Student: What is the starting design, and how does it sit on its target?

Tutor: It is a nanobody (VHH) against a PD-(D/E)XK endonuclease-like domain-containing protein from Sphingomonadaceae, possibly just one domain of that protein. Both chains are numbered sequentially, without an antibody numbering scheme.

Student: Here is the target: MKHAPLRGAVFHAILRDCLEAQRPPKETEIQLIACKIWQDSFAAITHKNWHDLVPDGEEYEYTINAARMAFGLHTTNTAA

And here is the starting nanobody: QVQLQESGGGLVQAGGSLRLSCAASGSISSIVFTGWYRQAPGKEREFVAGIFRKGTTYYADSVKGRFTISRDNAKNTVYLQMNSLKPEDTAVYYCAVFIFGGSGSSSSPGGFYNYWGQGTQVTVSS

Here is the predicted structure of the unmutated complex.
Amino acid sequence: MKHAPLRGAVFHAILRDCLEAQRPPKETEIQLIACKIWQDSFAAITHKNWHDLVPDGEEYEYTINAARMAFGLHTTNTAA
Amino acid sequence: QVQLQESGGGLVQAGGSLRLSCAASGSISSIVFTGWYRQAPGKEREFVAGIFRKGTTYYADSVKGRFTISRDNAKNTVYLQMNSLKPEDTAVYYCAVFIFGGSGSSSSPGGFYNYWGQGTQVTVSS
């Protein structure tokens, strides 16, 4: 059984910036990560780029949620 | 963890049909996409067909009109119906699933993860 990390250098750079500055990710950073996730995972097989996706469509929703989950423990667990 | 079991491969004459099955078990509620891929000897693995959880489907150009992907939610099984088979379709066919990531590990940040089956051979003879 194999799995592969899908996000690459852009995600690691944003995550490092957020940790060093002790801040949550900006909405623009979340969009950048969603773009990378989509391009790396589905763009070639669907022939759609991230910015071609319809908001509220399942492709958009799953990808933006995957991007938010990359930071979700950081943002959803701050109250503890 | 997700376990995938492919079945339905075999030897078939050109022009014939086969149906492949990919049965998923384990932590399947996180699966957002199931795809079939294939790899012929000496070639790179290529996408064949895929289906998102809500039903949106995609096909490689080389199989459009001949192959149909479908899903039986009660059995947690995705099917690939392959019609009008050609010798060029000869390959090992792999099922793969994409799952939400972000399980809380700093070494495994969010995104999609892939799980792969062990493959099933399809051989199309002339």

Tutor: The site is mostly helical. The binder's F33, F52, F98 and F112 gather around target F42, while its V32, F52, R53, F100 and F112 lie against target Y62. Framework residue F47 rests on target I45, and CDR2 hydrogen-bonds to target E58, E59 and K48. All structures and outcomes here are computer predictions, not measurements.

Student: What does the first round, Y113->F in CDR3, do?

Tutor: Predicted affinity holds about level. Neither ring makes lasting contact with the target, so the hydroxyl seems to matter little. The starting design remains the parent, the best design so far, on which each mutation is made.

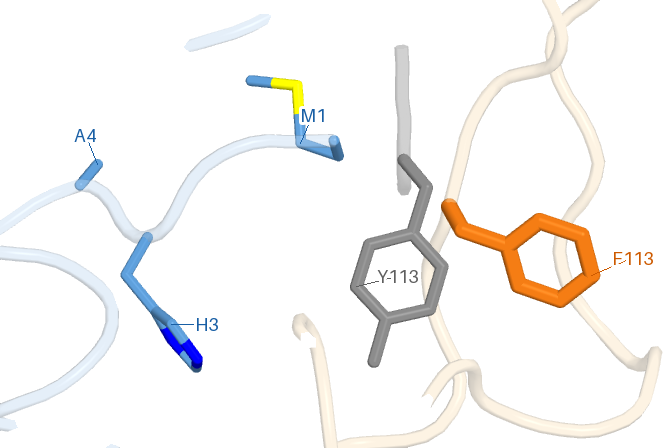
Y113->F near target M1, H3 and A4, with the old side chain gray, the new one orange and target residues blue. Dashes in these pictures mark polar contacts in a single prediction; a bond that most other predictions lack is treated as absent in the text.

Student: And F100->Y, also in CDR3?

Tutor: Predicted affinity rises sharply, making this the new parent. Phenylalanine lies against target Y62, A66 and M69. Tyrosine keeps those and adds N65 as the pose shifts. A ring with a polar tip plausibly suits a greasy patch bordered by asparagine, though no hydrogen bond from it appears.

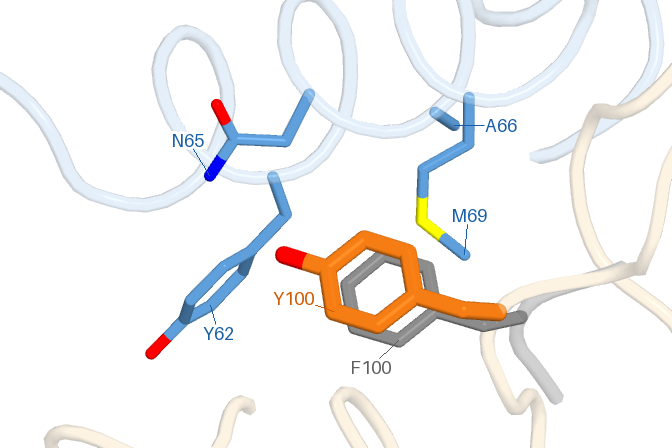
F100->Y with target Y62, N65, A66 and M69.

Student: What about G55->R, Y100->K, G104->L and P109->L together?

Tutor: Predicted affinity falls steeply. The binder shifts, and K100 retains only target M69. The parent's G55 has a backbone hydrogen bond to target E58, which R55 merely grazes. L109 rests on target F11 as proline did, and position 104 stays clear. Losing the ring or the bond could hurt, but the effects can't be separated.

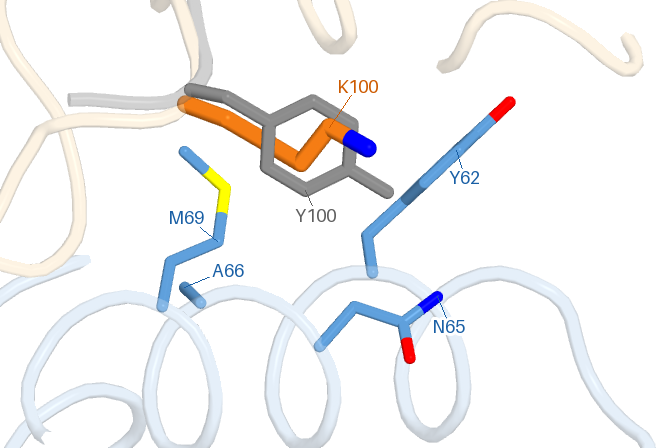
Y100->K with target Y62, N65, A66 and M69.

Student: Suppose we combine F33->G, F52->Y, F98->G and S108->E.

Tutor: There is a large fall in predicted affinity, and no reliable placement of the binder. The glycines remove rings from target F42, I45 and S41, and Y52 adds a hydroxyl to a ring nestled among target W38, F42, E58, E59 and Y62. S108 had no stable contact. Stripping the hydrophobic core is a likely cause, though unproven.

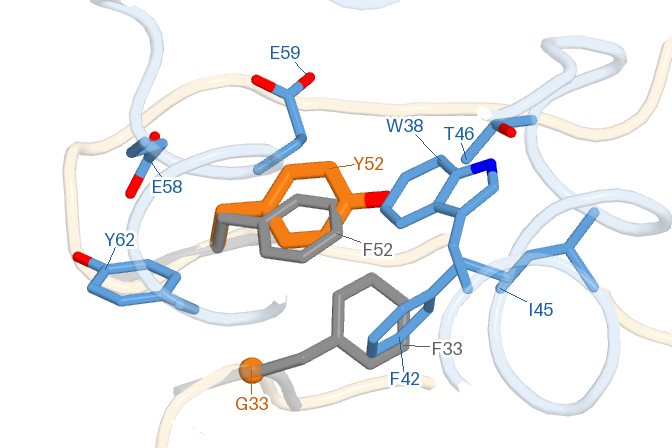
F52->Y and F33->G laid onto the parent's pose, with target W38, F42, I45, E58, E59 and Y62.

Student: How does G101->D in CDR3 fare?

Tutor: Predicted affinity falls a long way. Both residues only brush target M69, so the contacts don't explain it. The pose moves, and perhaps the loop needs glycine's flexibility or tolerates a charge here poorly.

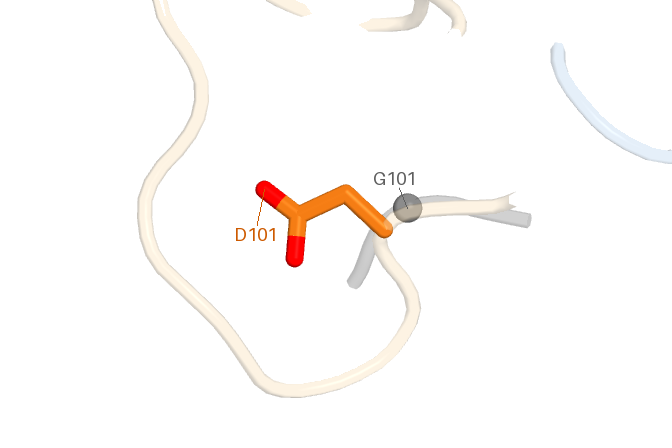
G101->D, with no target residue close enough to be drawn.

Student: What happens with Y58->Q in CDR2?

Tutor: It brings a steep fall in predicted affinity, with no trustworthy pose. The tyrosine leans on target T46 and K48 and hydrogen-bonds to K48 and E59. Glutamine can form hydrogen bonds too, but presumably lacks the reach and flat surface to do both jobs.

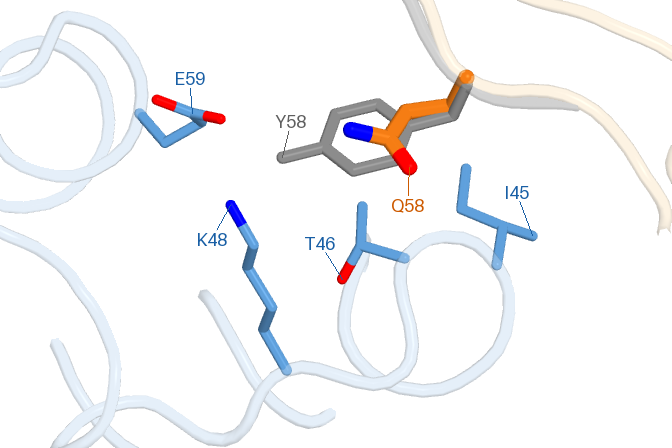
Y58->Q laid onto the parent's pose, with target I45, T46, K48 and E59.

Student: And V32->T in CDR1?

Tutor: Predicted affinity falls markedly. Threonine still meets target Y62, but the binder shifts, F52 loses target Y62 and F112 loses target T63. The two side chains have nearly the same shape, which suggests that a hydroxyl in place of a methyl unsettles the surrounding packing.

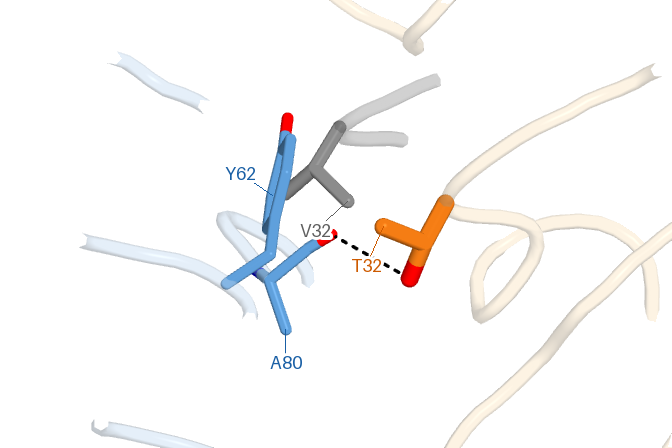
V32->T with target Y62 and A80.

Student: What comes of F98->M, Y100->V, G102->P and F112->A?

Tutor: Predicted affinity falls heavily, and the complex can't be placed with confidence. CDR3 gives up rings at 98, 100 and 112, the last of which spanned target I37, F42, Y62, T63 and A66. G102 had no regular partner. Lost aromatic surface is a reasonable suspect, but no single mutation can be blamed.

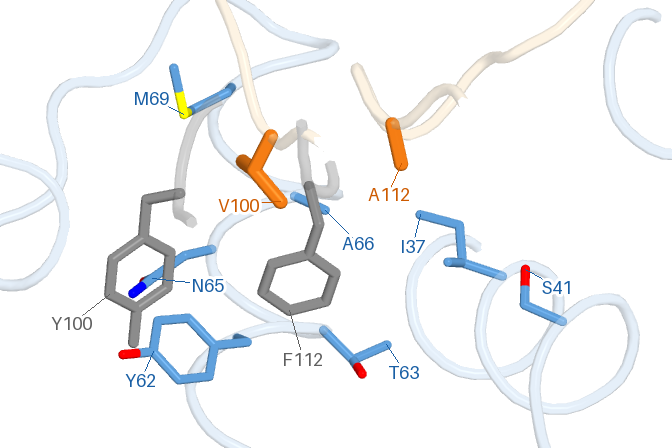
Y100->V and F112->A with target I37, S41, Y62, T63, N65, A66 and M69.

Student: What does Y58->W do?

Tutor: Again predicted affinity falls far, leaving no dependable pose. Tryptophan is aromatic, but it is bulkier and lacks the hydroxyl suited to target K48 and E59. Taken with glutamine, this suggests the site wants tyrosine's particular pairing of ring and polar tip.

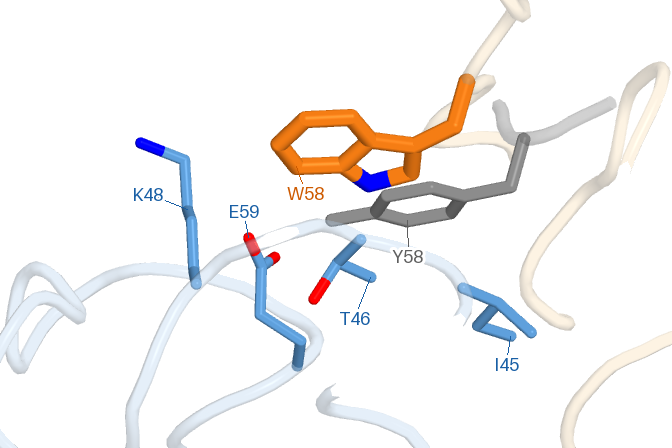
Y58->W with target I45, T46, K48 and E59.

Student: How about F98->Y in CDR3?

Tutor: Predicted affinity rises, and Y98 joins Y100 in the parent. The ring stays on target F42 but leaves S41. As the pose adjusts, binder G104 gains a backbone-to-backbone hydrogen bond with target A70. The benefit may therefore be indirect, coming from how the loop settles.

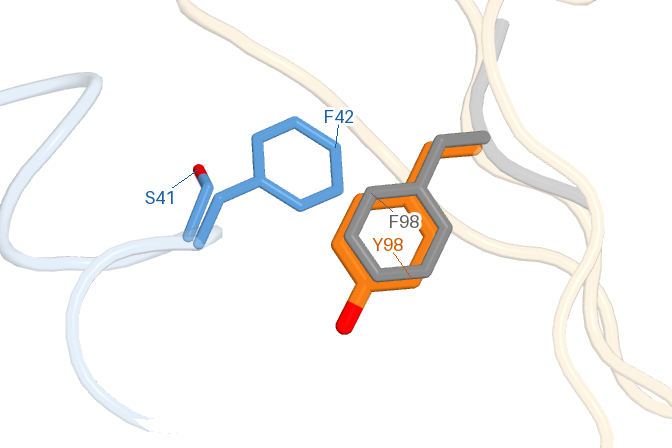
F98->Y with target S41 and F42.

Student: And F52->K in CDR2?

Tutor: The fall in predicted affinity is severe, and no convincing pose remains. Lysine might seem a match for target E58 and E59, but the phenylalanine also nestles against target W38, F42 and Y62. A flexible, charged chain is probably a poor substitute among those rings.

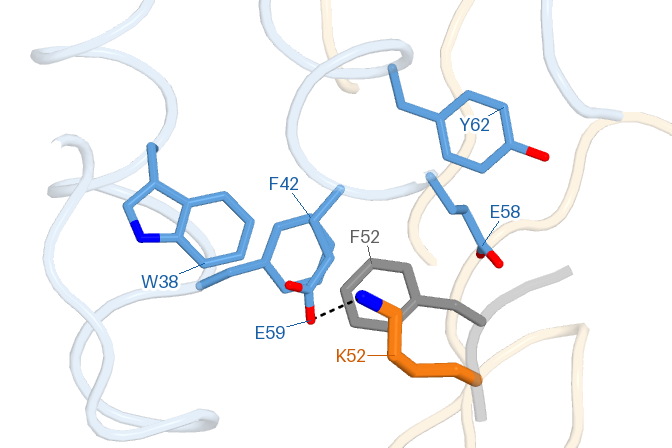
F52->K with target W38, F42, E58, E59 and Y62.

Student: What does Y98->L give?

Tutor: Predicted affinity falls substantially. Leucine still touches target F42, but the pose changes, binder G104 loses its bond to target A70, and F112 comes off target T63. Being hydrophobic seems insufficient here, and a ring may be needed to prop CDR3 in position.

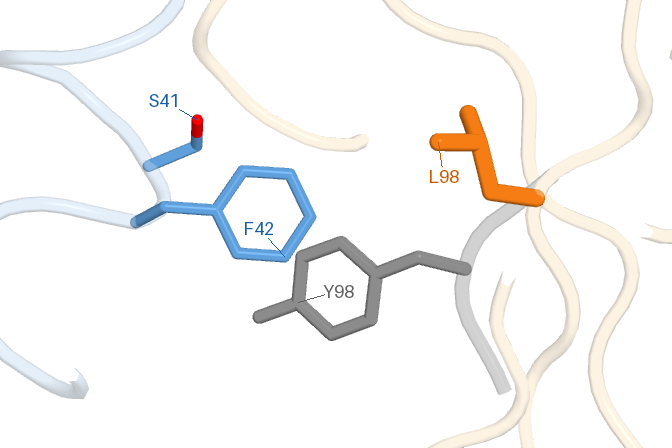
Y98->L with target S41 and F42.

Student: What about K54->R, G102->P, S103->P and P109->G?

Tutor: Predicted affinity is essentially unchanged, so the parent stays. Like the lysine, R54 packs against target E58, bonds to it through the backbone and forms a salt bridge with target E61. P102 only skims target M69, while P103 settles onto it. G109 loosens the contact with target F11, and G104's bond moves from target A70 to M69. Gains and losses may cancel.

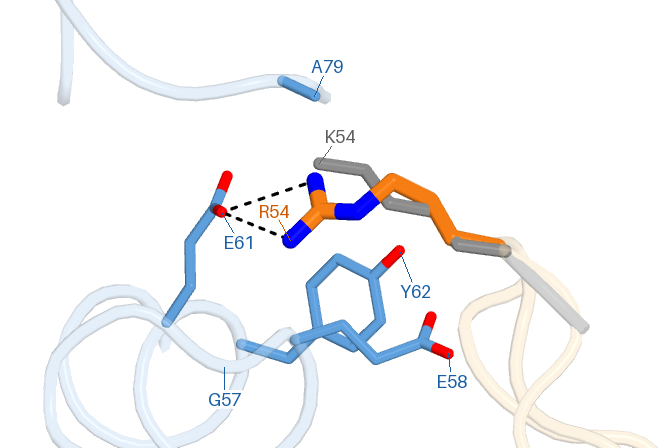
K54->R with target G57, E58, E61, Y62 and A79.

Student: And G55->H in CDR2?

Tutor: Predicted affinity falls sharply. Histidine keeps the backbone bond to target E58, but the pose shifts. Binder R53 loses its own bond to E58, and K54 loses both its packing there and its salt bridge to target E61. New contacts, binder T56 on target E59 and binder F112 on target I45, don't compensate. This turn probably needs glycine's small size or backbone freedom.

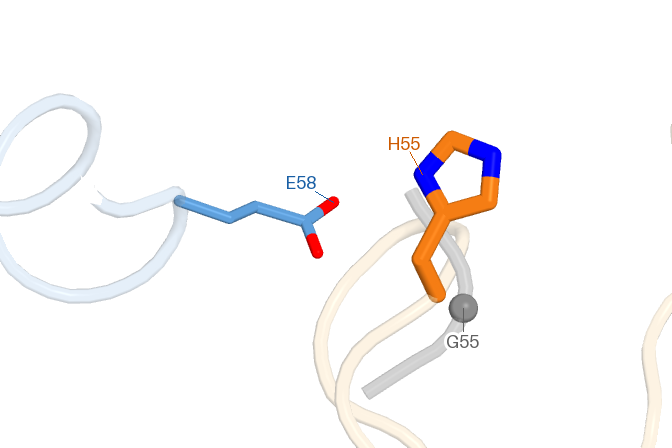
G55->H with target E58.

Student: How does G111->T in CDR3 turn out?

Tutor: Predicted affinity falls, though less drastically. Glycine lightly touches target I37, A66 and A70, and threonine instead grazes target L6, F11 and I37. Binder G104's bond to target A70 disappears, so the branched side chain may distort the loop while adding no firm packing.

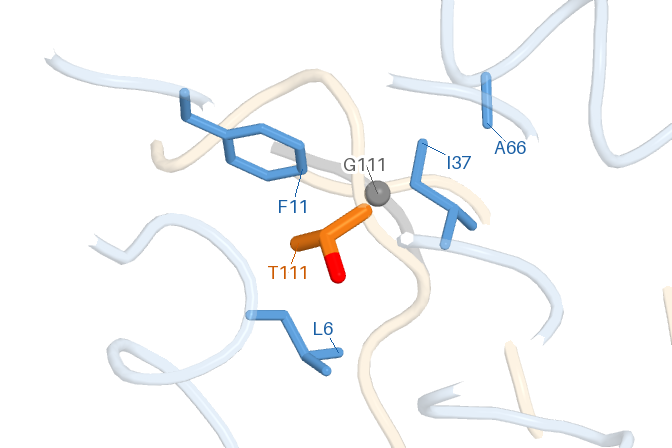
G111->T with target L6, F11, I37 and A66.

Student: What of F52->V, R53->Y, Y58->N and P109->M?

Tutor: Predicted affinity falls greatly, with no credible pose. In the parent, R53 lies on target Y62 and bonds to E58, and P109 rests on target F11. The set also removes the rings at 52 and 58, where single substitutions were already costly. That could suffice, so we learn little about 53 or 109.

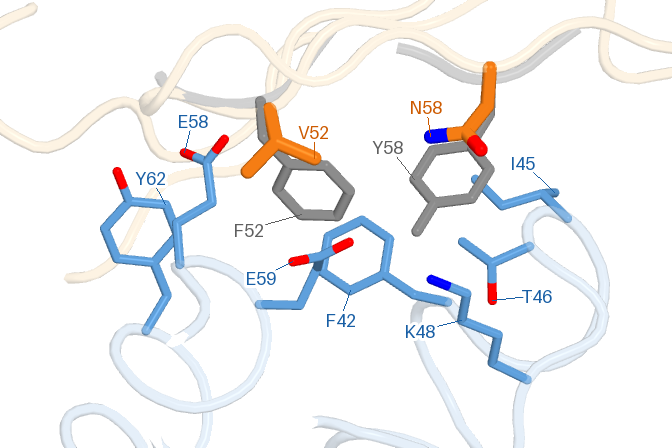
Y58->N and F52->V laid onto the parent's pose, with target F42, T46, K48, E58, E59 and Y62.

Student: And F33->L, R53->L, G110->R and G111->K?

Tutor: This set causes a large fall in predicted affinity, and the binder's position is uncertain. It replaces the ring on target F42 and I45 and the arginine on target Y62. It also puts long, charged chains where glycines skirted target I37, A66 and A70. Weaker packing or crowding could be responsible.

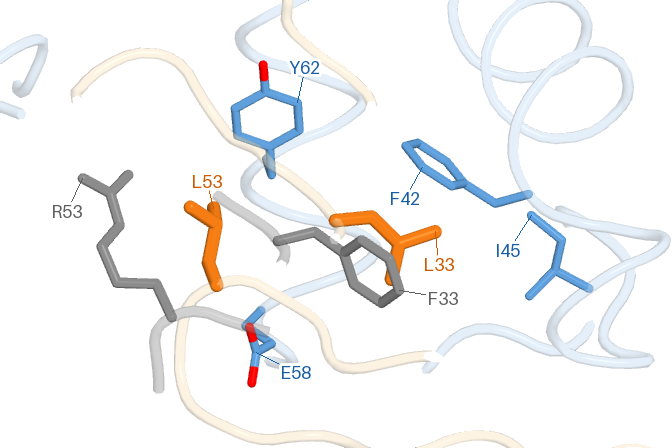
R53->L and F33->L with target F42, I45, E58 and Y62.

Student: What happens with S103->P, G110->K, Y113->I and N114->P, all in CDR3?

Tutor: Predicted affinity rises, and this becomes the parent. P103 brushes target M69 and A70, much as serine did. K110 gives up glycine's faint touch on target A70, and positions 113 and 114 have no persistent contact before or after. The contacts don't explain the gain. Prolines might stiffen the loop helpfully, but no one mutation can take the credit.

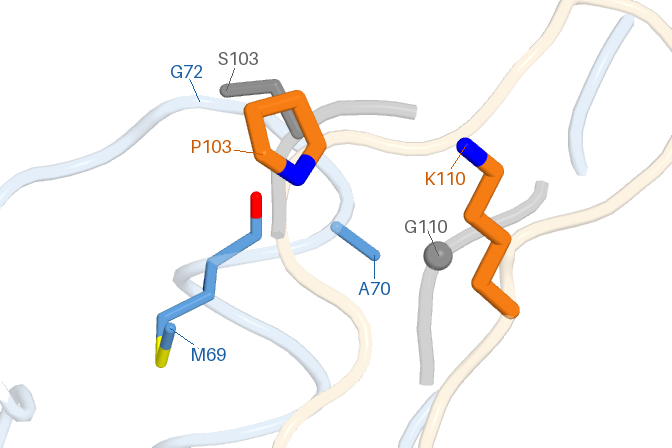
S103->P and G110->K with target M69, A70 and G72.

Student: Which design is best overall?

Tutor: That one, carrying F98->Y, F100->Y, S103->P, G110->K, Y113->I and N114->P. Its predicted affinity is far above the starting design's, and its interface is modelled with confidence.

Its sequence is: QVQLQESGGGLVQAGGSLRLSCAASGSISSIVFTGWYRQAPGKEREFVAGIFRKGTTYYADSVKGRFTISRDNAKNTVYLQMNSLKPEDTAVYYCAVYIYGGPGSSSSPKGFIPYWGQGTQVTVSS

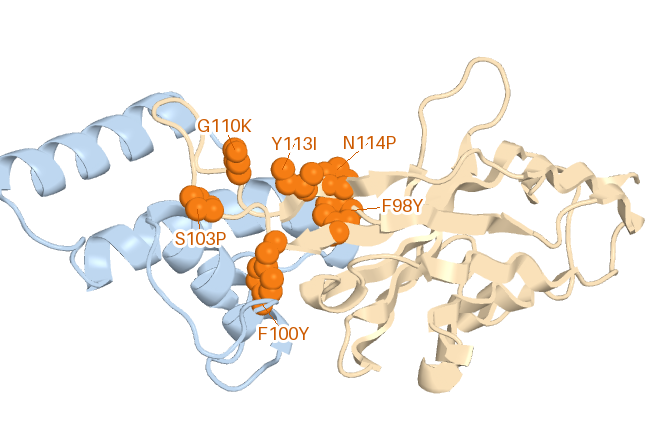
The final complex, with the target pale blue, the binder pale orange and side chains that differ from the start as orange spheres.

Student: So what does this target want from a binder?

Tutor: The predictions favor aromatic cover over the helical patch around target F42 and Y62. On the binder, that means phenylalanine at 52, tyrosine at 98 and 100, and nonpolar valine at 32. F33 and F112 also sit in this core, though they were changed only in combinations.

At the polar edge, they favor binder Y58 against target K48 and E59, and a CDR2 turn with G55 whose backbone grips target E58. Lysine or arginine at 54 can pair with target E61. In CDR3, they favor glycine at 101 and 111, and a loop shape that lets G104 bond to the target backbone near A70.

The most room for change appears at loosely engaged positions such as 103, 110, 113 and 114. The predictions argue against trading core rings for small or charged side chains, making 32 polar, replacing Y58, or assuming a glycine is free to change because it hardly touches the target.